Interviewer: The target is the putative Se/S carrier protein-like domain-containing protein from Carboxydocella: MIRELIKLKNFCCLVFSSAQQALAAEHIVDTRALPALIIPTPRIITASCGLSLKCRLEDEATVTAVLRAEGIEPEACYICTEGQLPVLKWKGT

The starting nanobody, numbered sequentially along its chain, is: QVQLVESGGGLVQAGGSLRLSCAASGFTHKPYRMAWYRQAPGKEREWVAAIWWKTGSAKYADSVKGRFTISRDNAKNTVYLQMNSLKPEDTAVYYCYVKSEGGYWGQGTQVTVSA

Modelled complex:
């Protein structure tokens, strides 16, 4: 699973307000075995910190719902497609 | 079974240096990302540095930028933290973290920096 996620070229990128928040999200990913992975935030994305959570497009809603239930609100979600500019999917509140 | 063995902690005077090591074994696939965290008495565990295994790309917490360097040895599945210009504020138990299929933690190594 993680190996296929590493190679994925079309994905959702959840950005966070701080490195602490991004890494708290990783703890939830590990504990809940969520299909998501910390990556360096793509340089073209303007974000508050340089760590982001990568997941499949079809998994994003589930991952976000779990994070929110644990008290973590991502700053935004982008759709990243190889060879294209990231597209804002939604912004957190 | 996954094992992380940390070493290199100790007592050092402010301004000094230490090099921490974390040897990882028992993984079915190569690590994706390795990291160092630390926890001072009465504080929450905080992230210090991370390195992505394949690319060697590294990221650092602001409090350690320019003083600490994370590196890895692919042949030994080992990550290092070179800590220079140490300050009393760096006193903590330092933990190794490895992301592979899941996240794994070492037992920690004590670093104590005296004034």
């Amino acid at each position: 699973m993680i190996r296929e996620l590493i190679k994925l070229k079309n994905f959702c990128c959840l950005v966070f307000s701080s490195a602490q928040q991004a890494l708290a999200a990783e703890h939830i990913v590990d504990t809940r075995a969520l299909p998501a992975l910390i990556i360096p935030t793509p340089r073209i994305i303007t974000a508050s910190c340089g760590l982001s959570l990568k997941c499949r497009l079809e998994d994003e809603a589930t991952v976000t719902a779990v994070l929110r239930a644990e008290g973590i609100e991502p700053e935004a979600c982008y759709i990243c497609t190889e060879g294209q500019l990231p597209v804002l999917k939604w912004k957190g509140t | 079974q996954v094992q992380l063995v940390e070493s290199g902690g100790g007592l050092v005077q402010a301004g000094g240096s230490l090099r921490l090591s974390c040897a990882a074994s028992g993984f079915t696939h190569k690590p994706y990302r390795m990291a160092w965290y630390r926890q001072a008495p009465g504080k929450e565990r905080e992230w210090v540095a991370a390195i992505w295994w394949k690319t060697g790309s590294a990221k650092y917490a602001d409090s350690v930028k320019g003083r600490f360097t994370i590196s890895r040895d692919n042949a030994k599945n080992t990550v290092y933290l070179q800590m220079n210009s140490l300050k009393p504020e760096d006193t903590a138990v330092y933990y190794c973290y490895v992301k592979s299929e899941g996240g794994y933690w070492g037992q920690g190594t004590q670093v104590t920096v005296s004034a």

Designer: All structures and outcomes here are computed predictions, and real binding may differ.

Interviewer: What happens with Y32→E in the nanobody's CDR1 and G102→F in CDR3?

Designer: The modelled interface deteriorates sharply, and the mutant cannot be placed reliably. Y32 lies against the target's I6 and L37 and hydrogen-bonds to the backbone of I38, while G102 has no steady partner. A charged glutamate probably suits that greasy patch poorly, though the mutations aren't separated. We keep the starting design.

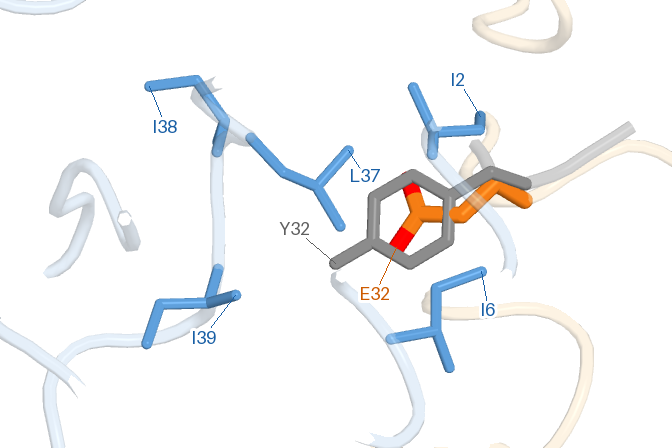
Y32→E near the target's I6, L37 and I38, with the old side chain gray, the new one orange and target residues blue. Throughout, dashed lines are the polar contacts of just the one model drawn; the discussion ignores those that don't recur across predictions.

Interviewer: And Y97→D with E101→D, both in CDR3?

Designer: The predicted effect is negative. Y97 touches the target's E26 and hydrogen-bonds to D30; aspartate does neither and may be repelled by those acids. Position 101 trades contact with the target's I2 for a salt bridge to R3, and the binder's K99 gains one to E26, but these gains apparently fall short.

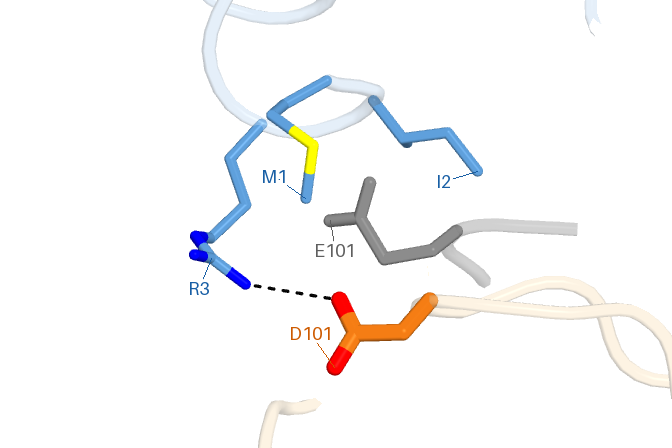
E101→D beside the target's M1, I2 and R3.

Interviewer: What about Y32→L, K99→L, G102→N and G103→D?

Designer: This is expected to be a much weaker binder, with no dependable pose. Leucine cannot reproduce Y32's side-chain hydrogen bonding, or the salt bridge from K99 in CDR3 to the target's D30. Position 103 also brings an acid near D30. Any of these could contribute.

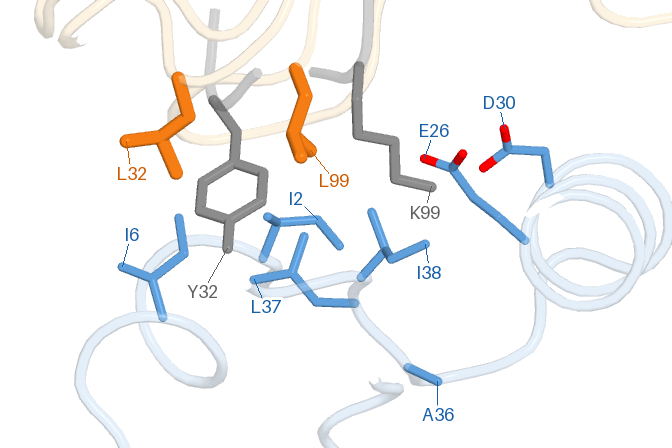
K99→L and Y32→L among target residues including I6, D30, L37 and I38.

Interviewer: How do H29→F, K30→P and R33→Y in CDR1 fare with G103→K?

Designer: The modelled interface improves, and this mutant becomes the running best. F29 rests against the target's R3, as histidine did, and P30 has no steady contact. Y33 swaps arginine's salt bridge to the target's E26 for a hydrogen bond and still touches I38. Where glycine only grazed the target's D30, K103 lies against it and forms a salt bridge. The binder's K99 now also pairs with E26, while Y97 loses its hold on both acids. Better charge matching may help, but no mutation can be credited from this mutant alone.

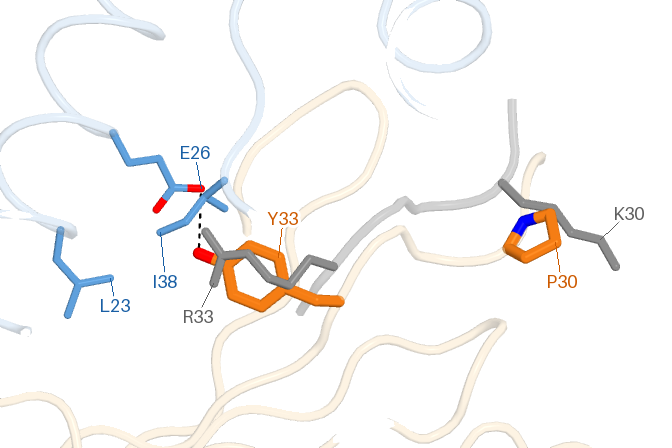
R33→Y and K30→P, with the target's L23, E26 and I38.

Interviewer: What does W52→L do in CDR2?

Designer: Its predicted effect is strongly negative, and the pose becomes uncertain. The tryptophan covers the target's I39, P40 and L51. Leucine is hydrophobic too, but probably too small to span that surface.

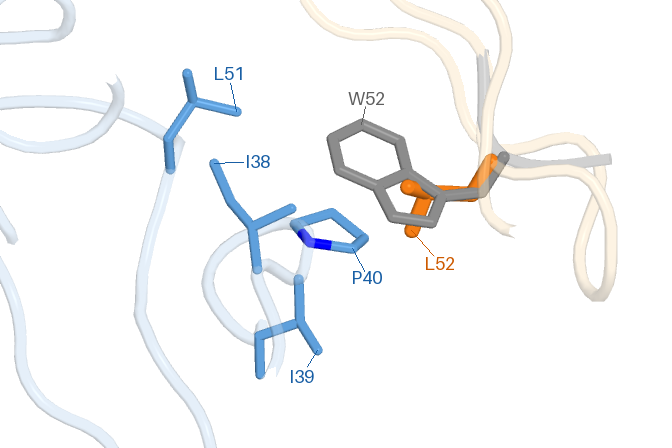
W52→L laid onto the earlier design's pose, near the target's I39, P40 and L51.

Interviewer: And W52→M?

Designer: Again the modelled interface deteriorates greatly, with no reliable placement. Methionine is flexible but offers no broad, flat face to the target's I39, P40 and L51. Together, these mutants suggest that size and shape matter here beyond greasiness.

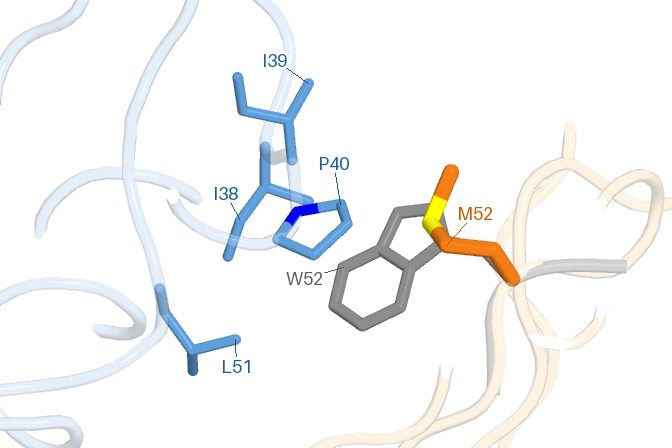
W52→M superimposed on the earlier design's pose, by the target's I39, P40 and L51.

Interviewer: What comes of K99→W?

Designer: We expect a far weaker binder, and its position on the target is unresolved. K99 forms salt bridges with E26 and D30, which lie a turn apart on a target helix. Tryptophan removes the positive charge and adds bulk, and either could be costly.

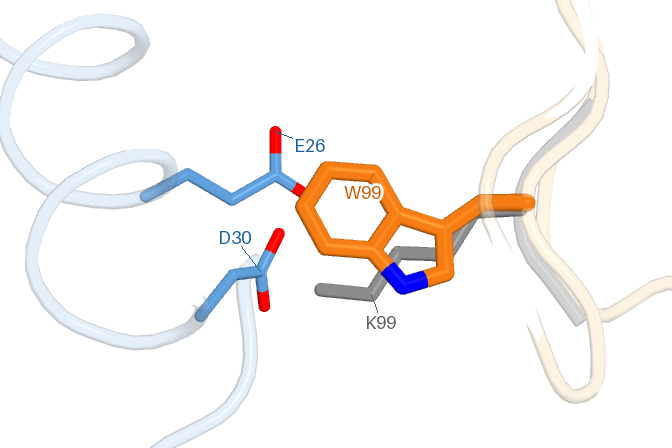
K99→W laid onto the earlier design's pose, beside the target's E26 and D30.

Interviewer: How about K99→S with its neighbour S100→L?

Designer: The predicted effect is large and negative. Short, neutral S99 loses the salt bridges, and L100 only brushes the target's I2, as serine did. The binder's K59 also slips off the target's L51. Since a small replacement at 99 fares badly too, lost charge seems the likeliest cause.

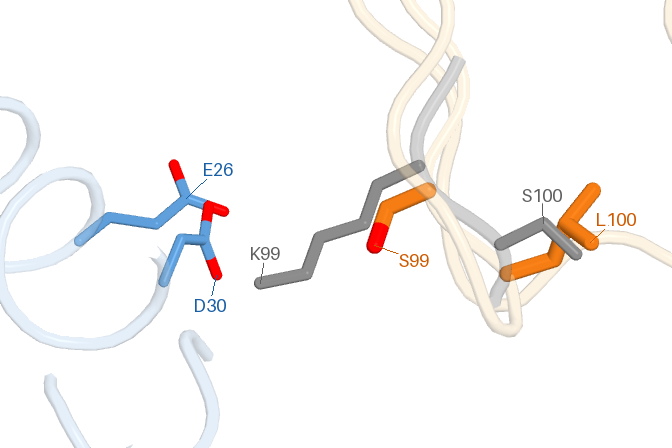
K99→S and S100→L, with the target's E26 and D30.

Interviewer: What is the effect of S57→T in CDR2?

Designer: The mutant is expected to be a stronger binder, so T57 joins the running best. Both side chains sit against P40 in a target strand. Threonine keeps the hydroxyl and adds a methyl group, which may fit the proline ring more snugly, although no new partner appears.

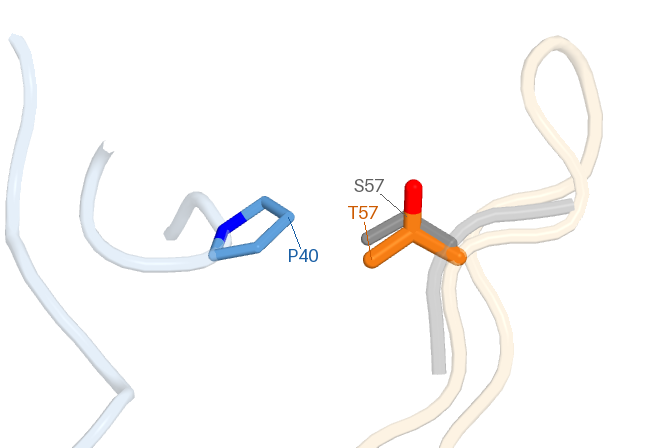
S57→T next to the target's P40.

Interviewer: Suppose we combine F29→Q, W52→F, K99→N and K103→R.

Designer: The modelled interface deteriorates severely, and no trustworthy pose emerges. Glutamine removes the ring beside the target's R3, phenylalanine shrinks the one over P40, and asparagine drops the charge facing E26 and D30. Arginine preserves the charge at 103. The loss at 99 fits earlier results, but the causes can't be untangled.

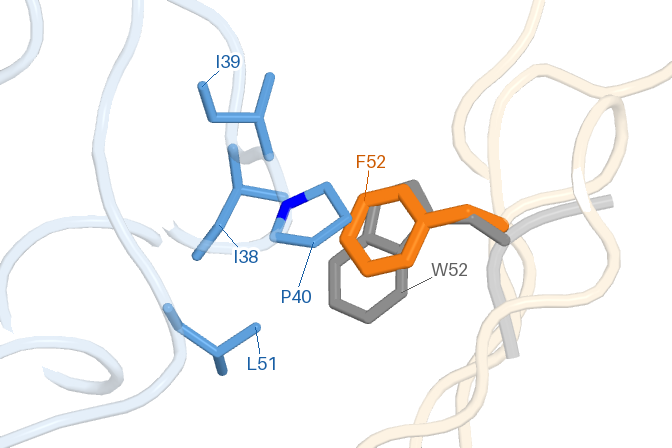
W52→F with the target's I38, I39, P40 and L51.

Interviewer: What about K54→D in CDR2?

Designer: The predicted effect is about neutral. Neither residue steadily touches the target, which probably explains why reversing the charge matters so little, though the binder's Y33 loses some packing against the target's E26. The running best keeps K54.

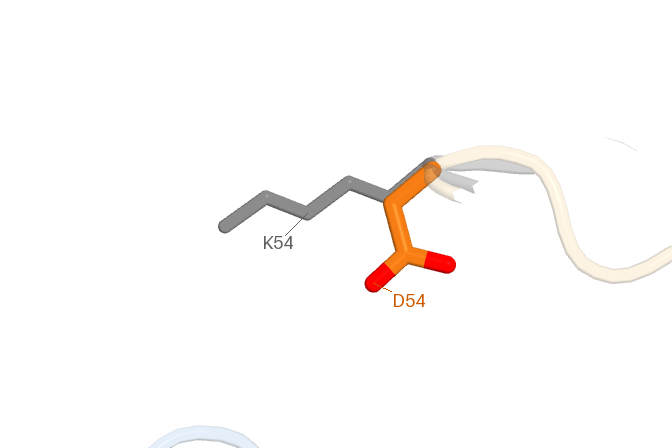
K54→D, with no target residue close enough to be drawn.

Interviewer: And W53→I in CDR2 together with Y97→F?

Designer: The modelled interface improves, and both mutations are carried forward. Position 53 has no steady target contact before or after. Y97 by now only skims the target's E26 and D30, and phenylalanine has no lasting contact either. The contacts don't explain the gain or show which mutation provides it.

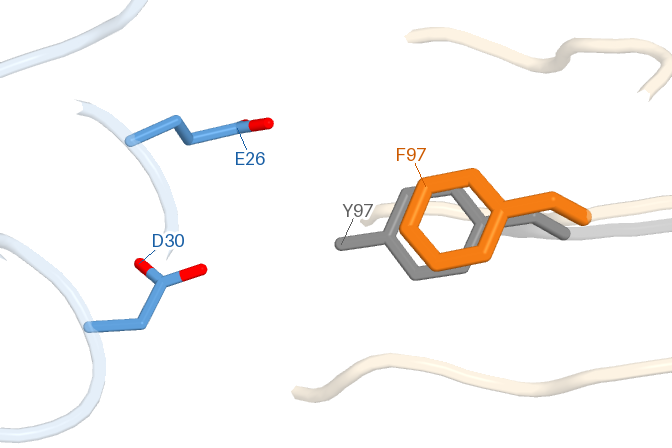
Y97→F with the target's E26 and D30.

Interviewer: What happens with K103→G, restoring the starting residue?

Designer: A much weaker binder is expected. Glycine gives up both the packing and the salt bridge with the target's D30, and the binder's K59 loses touch with the target's G50. As a lone mutation, this shows that the running best depends on K103, presumably for its reach and charge.

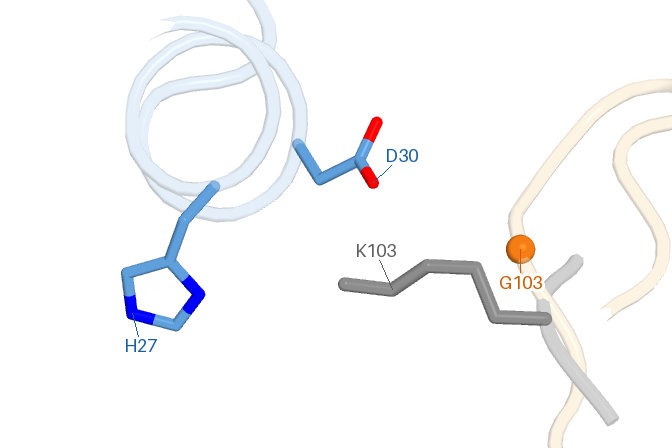
K103→G near the target's H27 and D30.

Interviewer: How does the mutant with W52→F, T57→S, K99→R and K103→S do?

Designer: The predicted effect is strongly negative, although many contacts survive. F52 still covers the target's I39, P40 and L51 and adds I38, while R99 keeps the salt bridges and reaches I2. However, S57 has only a faint contact with the target's P40, and S103 offers D30 a hydrogen bond in place of a salt bridge. Those changes undo features favored earlier, so this says little about F52 or R99 individually.

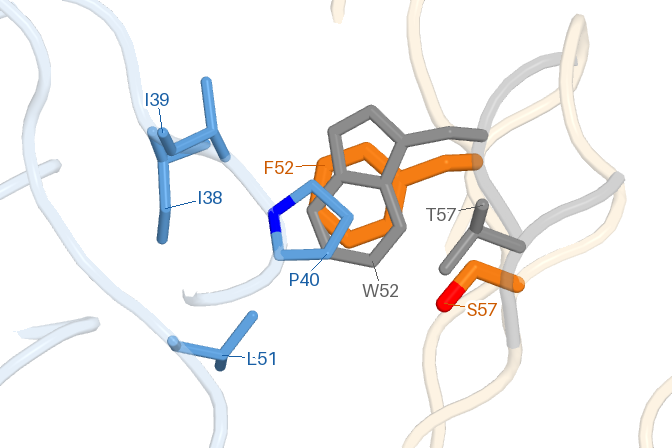
W52→F and T57→S beside the target's I38, I39, P40 and L51.

Interviewer: What of Y32→F, W52→M, K59→H and K99→R?

Designer: The modelled interface deteriorates greatly, leaving the pose in doubt. Phenylalanine lacks Y32's hydroxyl for bonding to the target's I38 backbone. Histidine shortens the CDR2 lysine that lies along the target's P40, G50 and L51, while R99 stays positive. W52→M was very damaging alone and may be enough to explain this.

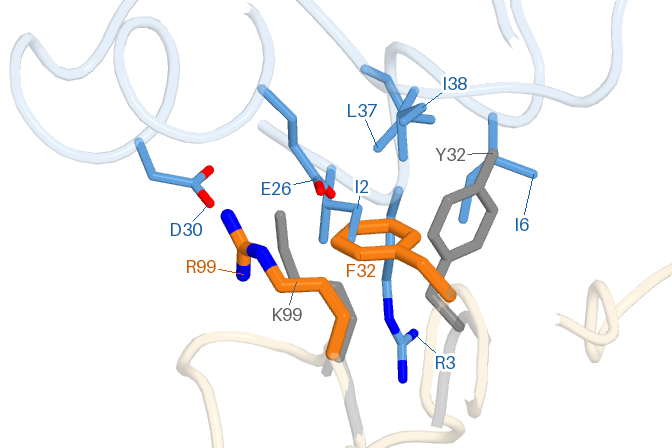
Y32→F and K99→R laid onto the earlier design's pose, with target residues including E26, D30, L37 and I38.

Interviewer: And Y33→R with K99→G, S100→G and K103→G?

Designer: This should be a far weaker binder according to the prediction, which finds no settled pose. The lysines facing the target's E26 and D30 are gone, and the added glycines may loosen CDR3. Arginine at 33 paired with E26 in the starting design, but evidently cannot compensate here.

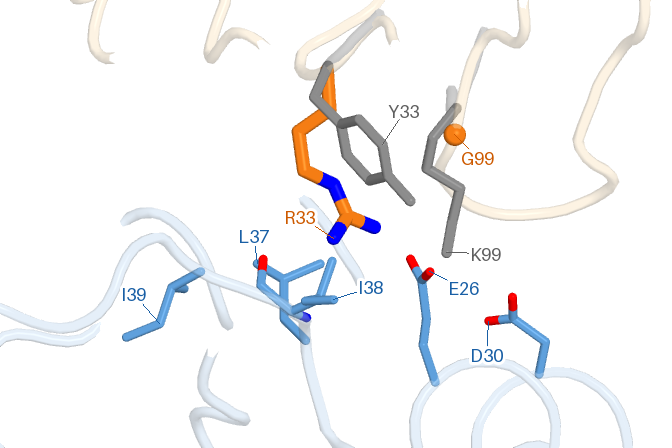
Y33→R and K99→G superimposed on the earlier design's pose, near the target's E26, D30 and I38.

Interviewer: What do F29→Q, Y33→N, W52→R and T57→V give?

Designer: A large negative effect is predicted, without a credible placement. Aromatic rings vanish from beside the target's R3, I38 and P40. Asparagine may be too short to link E26 and I38 as Y33 does, and R52 brings charge to a hydrophobic patch. Valine resembles T57 without the hydroxyl, but can't be judged separately.

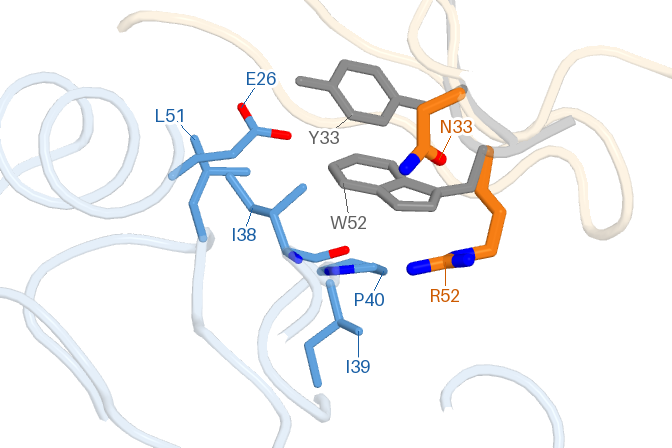
W52→R and Y33→N laid onto the earlier design's pose, with the target's E26, I38, P40 and L51.

Interviewer: How about Y32→F, Y33→F, T57→D and K103→I?

Designer: The modelled interface deteriorates steeply, and the binding position is unclear. The phenylalanines keep the rings but lack hydroxyls to bond with the target's I38 backbone and E26. Aspartate puts a charge by the target's P40, and isoleucine cannot pair with D30. Each is a plausible cost, and none is isolated.

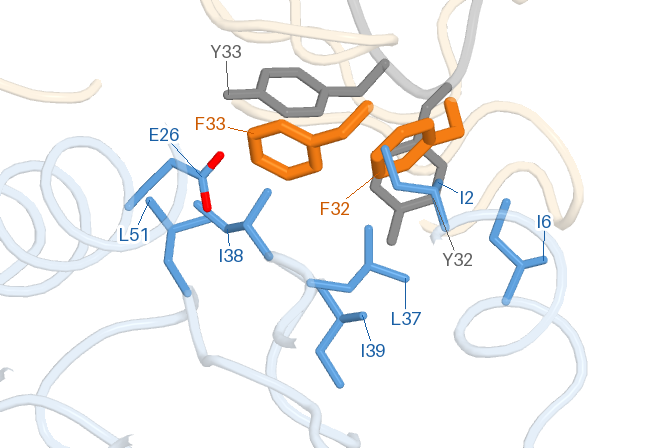
Y32→F and Y33→F among target residues including I6, E26, L37 and I38.

Interviewer: Which design comes out best overall?

Designer: The one carrying H29→F, K30→P, R33→Y, W53→I, S57→T, Y97→F and G103→K. It has a confidently modelled interface and is expected to be a much stronger binder than the start.

Its sequence is: QVQLVESGGGLVQAGGSLRLSCAASGFTFPPYYMAWYRQAPGKEREWVAAIWIKTGTAKYADSVKGRFTISRDNAKNTVYLQMNSLKPEDTAVYYCFVKSEGKYWGQGTQVTVSA

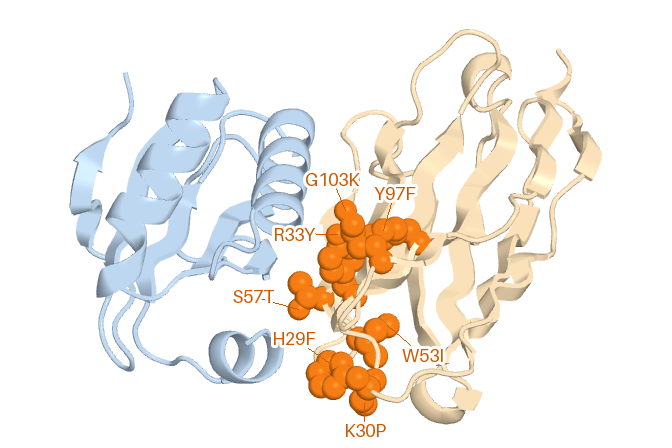
The final complex, with the target pale blue, the binder pale orange and side chains that differ from the start as orange spheres.

Interviewer: So what does this target want from a binder?

Designer: The predictions favor positive charge against its acidic helix and broad rings against its hydrophobic surface. Long, basic side chains suit binder positions 99 and 103, where lysines engage the target's E26 and D30. Tryptophan at 52 covers the target's I39, P40 and L51, and threonine beats serine at 57, beside P40. Single mutations support all these choices.

The other roles rest on contacts and combined mutations. The binder's Y32 meets the target's I2, I6 and L37 and bonds to the I38 backbone, while Y33 links I38 and E26, so rings with hydroxyls appear suitable. F29 rests on the target's R3, K59 lies along P40, G50 and L51, and framework W47 covers A19, L23 and L51.

The predictions argue against replacing W52 with a smaller aliphatic residue or removing either CDR3 lysine's charge. More tentatively, they discourage acids near the target's E26 and D30, and charges in place of the rings on its hydrophobic patches.